# Reading a nanobody's interface with YbeY

The target is the endoribonuclease YbeY from Actinomycetota. The site spans a helical stretch, several strands and their neighbouring loops, and mixes hydrophobic and charged side chains.

Target sequence: MSSPPAGPGPVPPTVVVTDDRSGSPRAGEEPVDTDRWARLATDVLVAEGVTGPAELAVAFVDEDTIASLHIEHLGEAGPTDVLSFPLDGSPNGPAADPTDRPGEPRLLGDVVVCPAVARRNAVPPGGYEAELALLVVHGVLHVLGWDHADADQTAAMVARERELLGAAGLERRG

The binder is a 114-residue nanobody, starting from: QVQLVESGGGLVQVGGSLRLSCVVSGSIPLLGIAGWYRQAPGKRREMVADIRVSGRTSYAGSVKGRFTISRDNAKKTSYLQMNNVKPEDTGVYYCRLQLGGSYWGQGTQVTVSS

Structure prediction before any mutation:
């Protein structure tokens, strides 16, 4: 039998969510509830076993921005719904020199979500809110090393997304 | 094409102040980790300061208390406020944006004169 030590509990991960569409209003652009999506992303990190000081960023961007990131990062034209950028504190991040920041939190990466694409892709019953939630969960799982390169990985990731969304009271489409 | 464009470098007297700016031009936002590095002649490029989206900052020991990094995400700009500069602060200053990989500026010269 081993009891955990009676020290202070692990520091929870920090998620910063920004709406980087401000100052460029377009027709049909509603504000996003950044606090809600920070809570969801934090819950995903905790459920995935992330402990100790760690940081993740989620940014909501317009179509032009995500299309530029899409071609720059993946070489593919056109907007997409979500992109993930793992960092050196993540299993899928670039090889990094960990001594660049000794004693600092693990920097897990960035998730970039396009609400305009999410709105176009949204389907009943959950609609736009469920679609945004799915993209946040999906993006965080990718930062953490989940992938969907084959049918087995796809099925596993879909099942995990359904569990995580269900814990938040949401239904995964499909 | 994404470019990081530094400005504000130049000649400054010992004990003086200088503010460097780095603007992300092109289509990507100021996400990830914004930072400033410097390289004196014959030396390796070294980290000066960086700032995360959360606002958390890190500084090299040689600049703590004298330099301040900040970011303005709406303007896609990071800033390095250099106060009480010393001759050893002379070098080429590069901004960096780390988003998956790294984007680097072309550098701006800072020369501290007595």
């Amino acid at each position: 039998m081993s009891s955990p030590p009676a020290g202070p509990g692990p520091v929870p991960p920090t998620v910063v969510v920004t709406d980087d569409r401000s100052g460029s209003p377009r027709a049909g652009e509603e504000p996003v509830d950044t606090d809600r999506w920070a809570r969801l992303a934090t819950d995903v990190l905790v459920a995935e076993g992330v402990t100790g000081p760690a940081e993740l960023a989620v940014a909501f961007v317009d179509e032009d921005t995500i299309a530029s990131l899409h071609i720059e990062h993946l070489g593919e034209a056109g907007p997409t719904d979500v992109l993930s950028f793992p960092l050196d504190g993540s299993p899928n991040g670039p090889a990094a020199d960990p001594t660049d920041r000794p004693g600092e939190p693990r920097l897990l990466g960035d998730v970039v979500v396009c609400p305009a694409v999410a709105r176009r892709n949204a389907v009943p019953p959950g609609g736009y809110e469920a679609e945004l939630a799915l993209l946040v969960v999906h993006g965080v799982l990718h930062v953490l090393g989940w992938d969907h390169a084959d049918a087995d990985q796809t099925a596993a990731m879909v099942a995990r997304e359904r569990e995580l969304l269900g814990a938040a009271g949401l239904e995964r489409r499909g | 094409q994404v470019q990081l464009v530094e400005s504000g470098g130049g000649l400054v007297q010992v004990g003086g102040s200088l503010r460097l700016s780095c603007v992300v031009s092109g289509s990507i936002p100021l996400l990830g980790i914004a930072g400033w590095y410097r390289q004196a002649p014959g030396k390796r490029r070294e980290m000066v300061a960086d700032i995360r989206v959360s606002g958390r900052t890190s500084y090299a020991g040689s600049v703590k208390g004298r330099f301040t990094i900040s970011r303005d995400n709406a303007k896609k700009t990071s800033y390095l406020q250099m106060n009480n500069v010393k001759p050893e602060d002379t070098g080429v200053y590069y901004c960096r944006l780390q988003l998956g990989g790294s984007y680097w500026g072309q550098g701006t010269q800072v020369t501290v004169s007595s």

All structures and outcomes here are computed predictions, unverified by experiment. Residues are numbered sequentially along each chain, without an antibody numbering scheme. Each mutant is made from and compared with the parent, the best design so far.

## Mutant 1

Is tyrosine in place of the binder's Arg56 expected to enhance or reduce affinity?

It is expected to enhance it greatly. In CDR2, arginine forms a salt bridge with target Glu55 and touches Pro105. Tyrosine gives up the bridge but rests against both Glu104 and Pro105, while CDR1 gains contacts. A flat ring probably suits this proline-containing loop. This mutant becomes the parent.

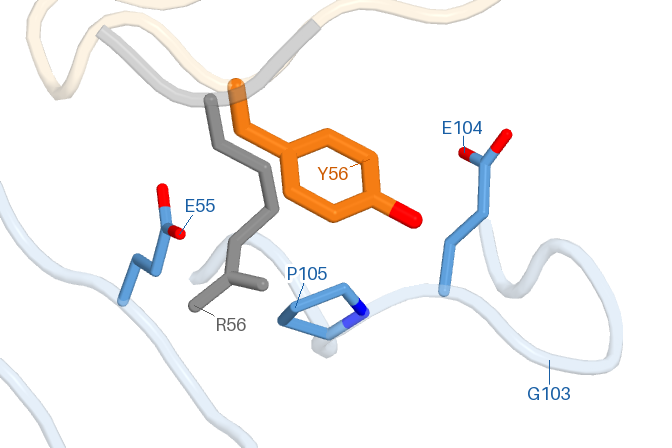
Tyrosine in place of Arg56 near Glu55, Glu104 and Pro105, with the old side chain gray, the new one orange and target residues blue. Only one of the repeated predictions is pictured each time, with dashes for its possible hydrogen bonds; the discussion ignores those that don't recur across predictions.

## Mutant 2

Does serine in place of the binder's Tyr56 weaken or strengthen the predicted grip?

It weakens it. Serine gives up the contacts with target Glu104 and Pro105 and only grazes Glu55, and binder Arg52 loses its salt bridge to Glu55. Tyrosine's advantage therefore seems to involve the surface its ring covers. Tyr56 stays.

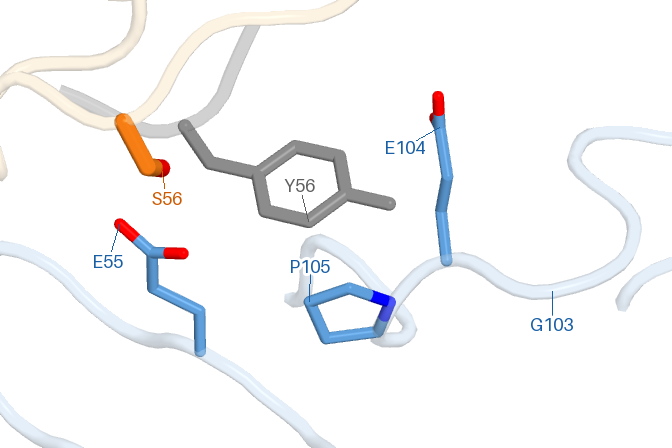
Serine in place of Tyr56, with target Glu55, Glu104 and Pro105.

## Mutant 3

With leucine in place of Gly100, does the binder gain or lose predicted affinity?

It loses a great deal. This CDR3 glycine skims the target from Phe85 to Gly89. Leucine adds contact with target His73 and Phe85, but binder Ile28 parts from target Thr65. The loop may need glycine's small size or backbone freedom, and the parent keeps it.

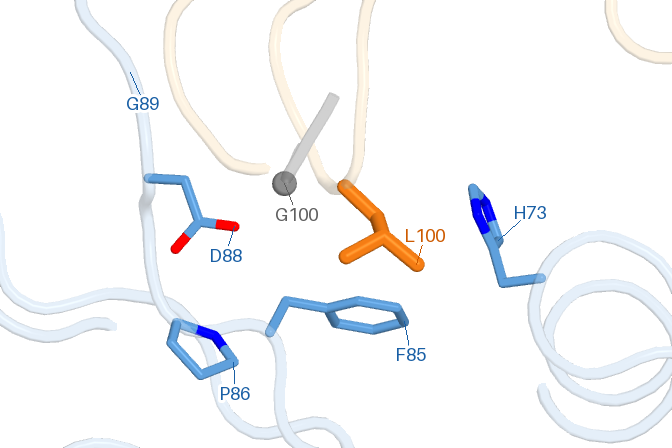
Leucine in place of Gly100, with target His73, Phe85 and Pro86.

## Mutant 4

Is predicted binding diminished with tyrosine in place of the binder's Pro29?

Yes, severely. Proline in CDR1 nestles against target Asp20 and Thr65, whereas tyrosine finds no lasting partner. Binder Ser27 also loses its hydrogen bond to target Ser68, and new bonds elsewhere do not compensate. The compact, rigid proline probably shapes the loop to fit, and it is retained.

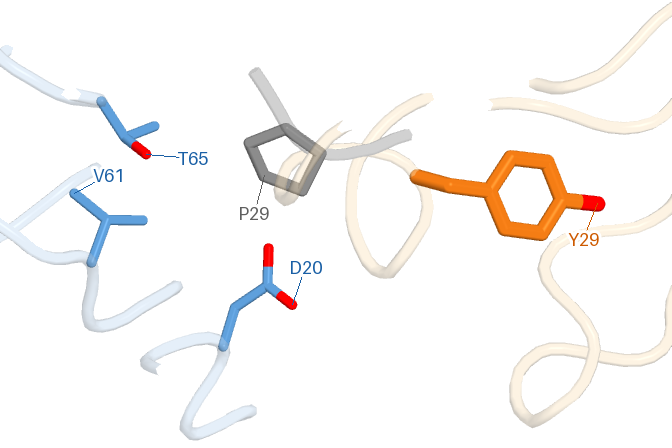
Tyrosine in place of Pro29, with target Asp20, Val61 and Thr65.

## Mutant 5

Aspartate in place of the binder's Leu99 would impair predicted recognition. True?

True, and badly. The CDR3 leucine lies against target Phe85 and Asp110. With aspartate, the nanobody docks differently and this residue merely brushes target Leu87. A negative charge is probably unwelcome between an aromatic ring and another carboxylate. Leu99 stays.

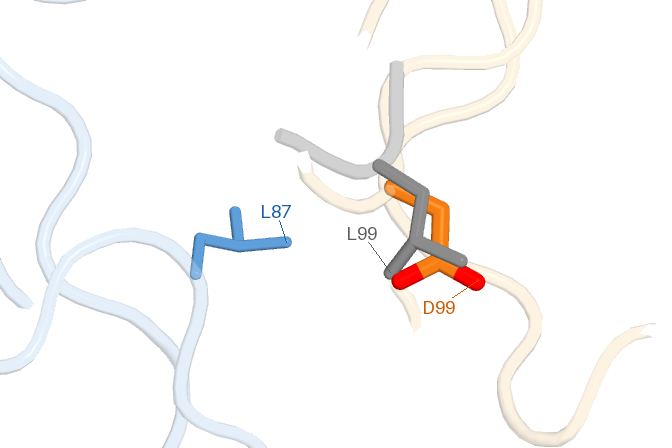
Aspartate in place of Leu99 near target Leu87, with the old binder laid onto the new pose.

## Mutant 6

Is isoleucine in place of the binder's Leu31 expected to raise or lower affinity?

It is expected to raise it. Both side chains make only faint contact from CDR1 with target Asp20, Ala59, Leu69 and Val112, so the contacts do not explain the gain. This mutant, which also carries Tyr56, becomes the parent.

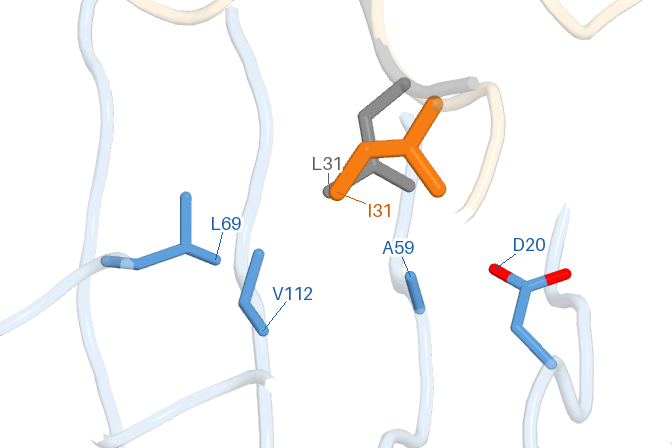
Isoleucine in place of Leu31, with target Asp20, Ala59, Leu69 and Val112.

## Mutant 7

Would glycine in place of the binder's Arg52 loosen or tighten the modelled grip?

It would loosen it sharply. This CDR2 arginine forms salt bridges with target Glu55 and Glu104, hydrogen-bonds to the Pro105 backbone and leans on Leu107. Glycine keeps only a trace of contact with Glu55. The pose shifts, and binder Asp50 loses its salt bridge to target Arg101. Arg52 appears to anchor this acidic patch and is kept.

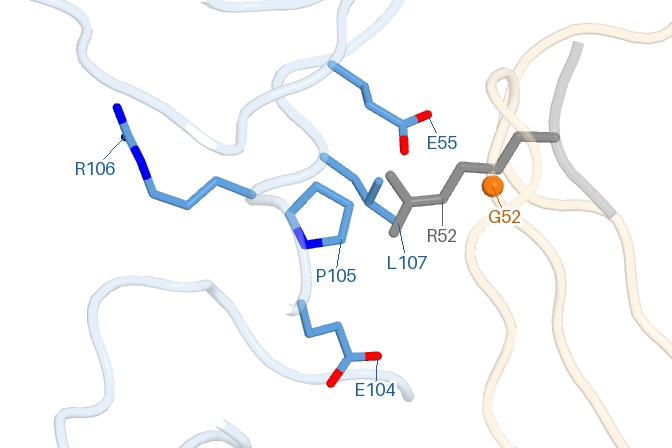
Glycine in place of Arg52, with target Glu55, Glu104, Pro105 and Leu107.

## Mutant 8

Does the binder gain or lose predicted affinity with proline in place of Leu30?

Neither; it stays about level. Leucine has no consistent partner, while proline reaches target Thr18 and Asp20. Elsewhere CDR1 gains some contacts, but Ser27 loses its hydrogen bonds to target Thr65 and Ser68. These changes may cancel out. The parent is unchanged.

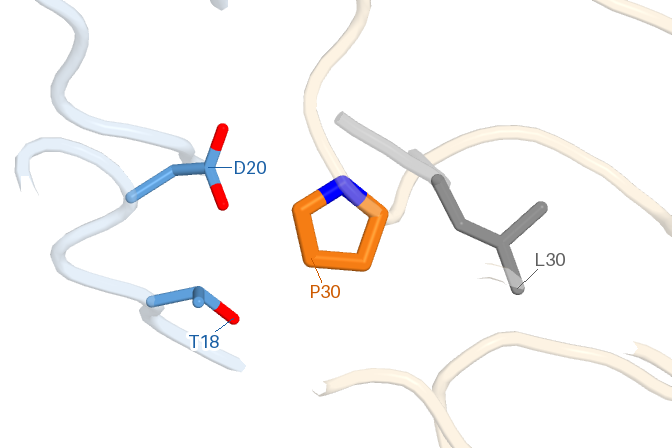
Proline in place of Leu30, with target Thr18 and Asp20.

## Mutant 9

Is modelled binding diminished with asparagine in place of the binder's Ser58?

No, it is much the same. Serine in CDR2 hydrogen-bonds to target Glu104. Asparagine keeps that bond and adds one to Arg101, though binder Ile28 loses touch with target Thr65. An extra polar contact may be worth little when it competes with water. Ser58 remains.

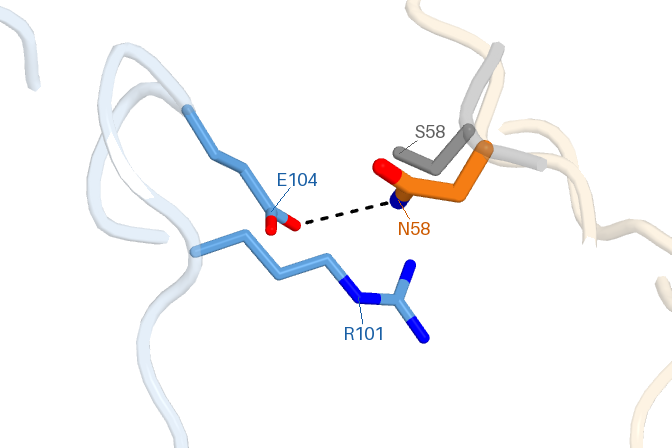
Asparagine in place of Ser58, with target Arg101 and Glu104.

## Mutant 10

Tyrosine in place of the binder's Gly100 would impair predicted recognition. True?

True, and by a wide margin. Where glycine lightly meets target Phe85, Pro86 and the following loop, tyrosine presses against His73 and Phe85, as leucine did. Binder Ile28 and Pro29 both leave target Thr65, suggesting that bulk here disturbs how CDR1 sits. Gly100 stays.

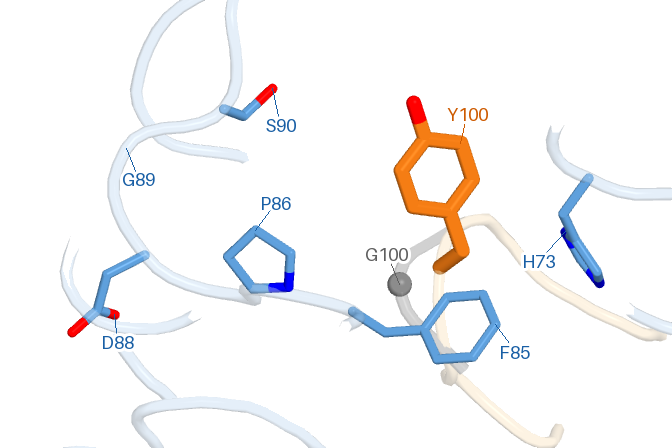
Tyrosine in place of Gly100, with target His73, Phe85 and Pro86.

## Mutant 11

Is phenylalanine in place of the binder's Tyr56 expected to enhance or reduce affinity?

It is expected to do neither. Both rings lie against target Glu104 and Pro105. Together with the serine result, this suggests that the ring matters and its hydroxyl is dispensable. The parent keeps tyrosine.

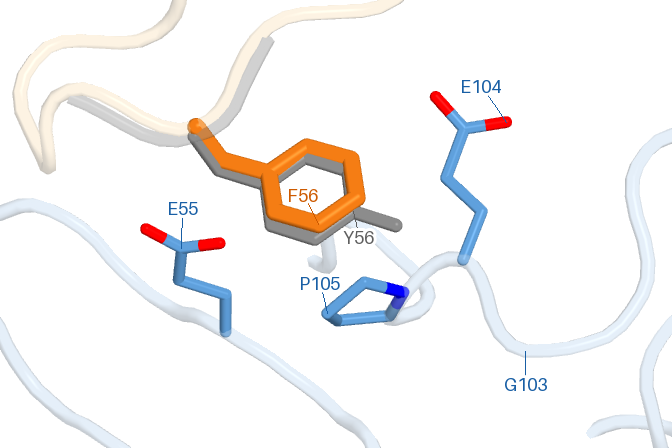
Phenylalanine in place of Tyr56, with target Glu104 and Pro105.

## Mutant 12

Does threonine in place of the binder's Ser54 weaken or strengthen the predicted grip?

It weakens it greatly. Threonine preserves this CDR2 serine's hydrogen bond to target Glu55 and adds contact with Val16. However, binder Ser27, Pro29 and Arg52 lose their respective contacts with target Ser68, Thr65 and Leu107. Even one added methyl group may crowd this spot. Ser54 is retained.

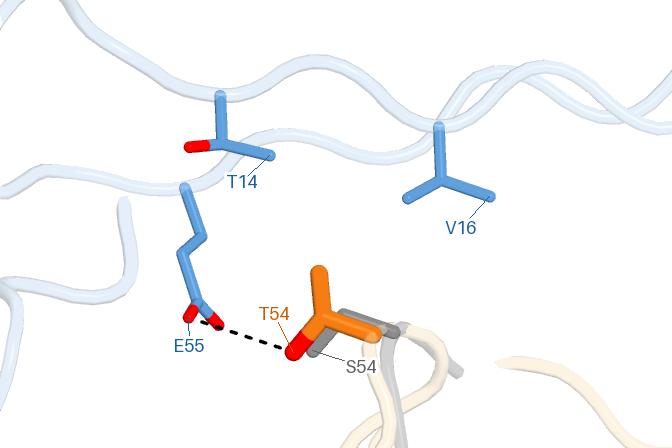
Threonine in place of Ser54, with target Thr14, Val16 and Glu55.

## Mutant 13

With lysine in place of Ser54, does the binder gain or lose predicted affinity?

It loses heavily. Lysine lies against target Val16 and Glu55 and makes a backbone hydrogen bond with the glutamate, but no salt bridge. The pose shifts and CDR1 loses contacts with target Thr65 and Ser68. As with threonine, limited room is a plausible cause. Serine stays.

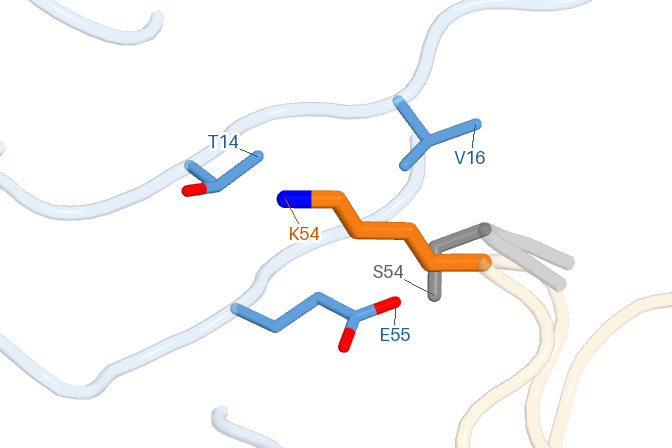
Lysine in place of Ser54, with target Thr14, Val16 and Glu55.

## Mutant 14

Is predicted binding diminished with serine in place of the binder's Tyr103?

No, it is essentially undiminished. The CDR3 tyrosine rests on target Glu72 and His73 and hydrogen-bonds to the histidine, while serine scarcely reaches Glu72. Those contacts evidently add little in the model. The parent stands.

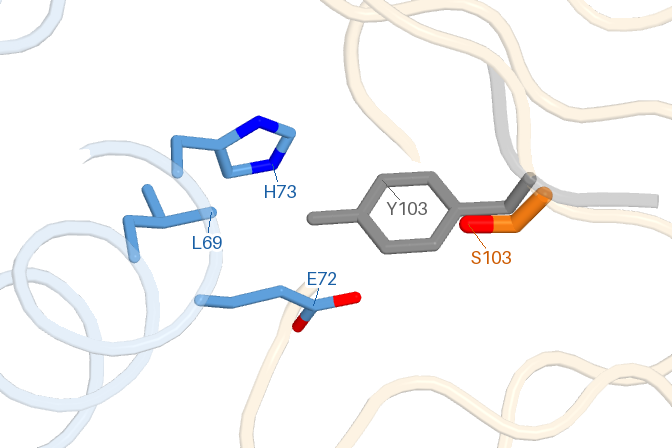
Serine in place of Tyr103, with target Leu69, Glu72 and His73.

## Mutant 15

Arginine in place of the binder's Gly100 would impair predicted recognition. True?

True, markedly so. Arginine replaces glycine's glancing contacts with a hydrogen bond to the target's Ser84 backbone and firmer contact with Phe85, but binder Pro29 leaves target Thr65. Aliphatic, aromatic and charged replacements all fare poorly, which points to size or backbone shape. Gly100 is kept.

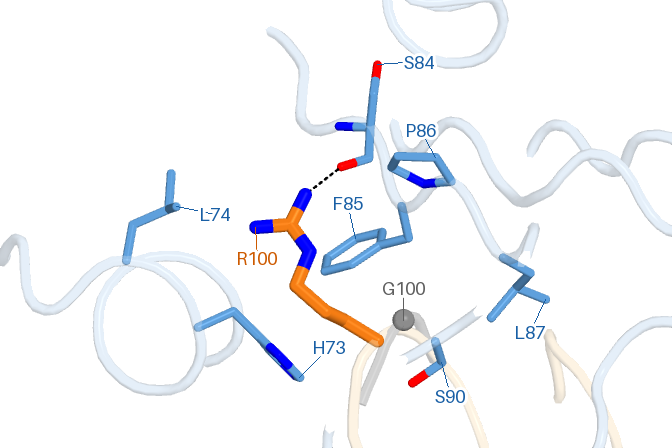
Arginine in place of Gly100, with target His73, Ser84 and Phe85.

## What YbeY wants from a binder

The best design has tyrosine in place of Arg56 and isoleucine in place of Leu31. It is predicted to bind far better than the starting nanobody, with moderate confidence in the modelled interface.

Final sequence: QVQLVESGGGLVQVGGSLRLSCVVSGSIPLIGIAGWYRQAPGKRREMVADIRVSGYTSYAGSVKGRFTISRDNAKKTSYLQMNNVKPEDTGVYYCRLQLGGSYWGQGTQVTVSS

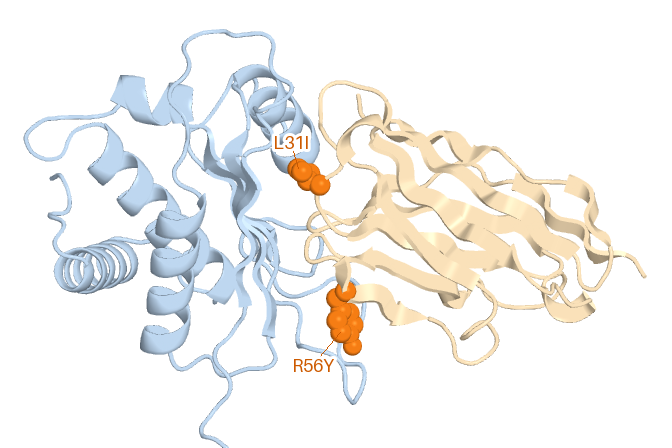
The final complex, with the target pale blue, the binder pale orange and side chains that differ from the start as orange spheres.

In CDR2, the predictions favor arginine at 52 to engage target Glu55 and Glu104, an aromatic ring at 56 against Pro105, and a small serine at 54. In CDR1, they favor proline at 29 beside target Asp20 and Thr65, and isoleucine over leucine at 31. In CDR3, they favor hydrophobic leucine at 99 against target Phe85, followed by glycine at 100.

Binder positions 30, 58 and 103 tolerate the one substitution tried at each. The predictions argue against larger side chains at 54 and 100, a bulky ring at 29, a negative charge at 99, and trimming 52 or 56. Extra local contacts are a poor guide, since they often come with losses between CDR1 and the target's helix at Thr65 and Ser68.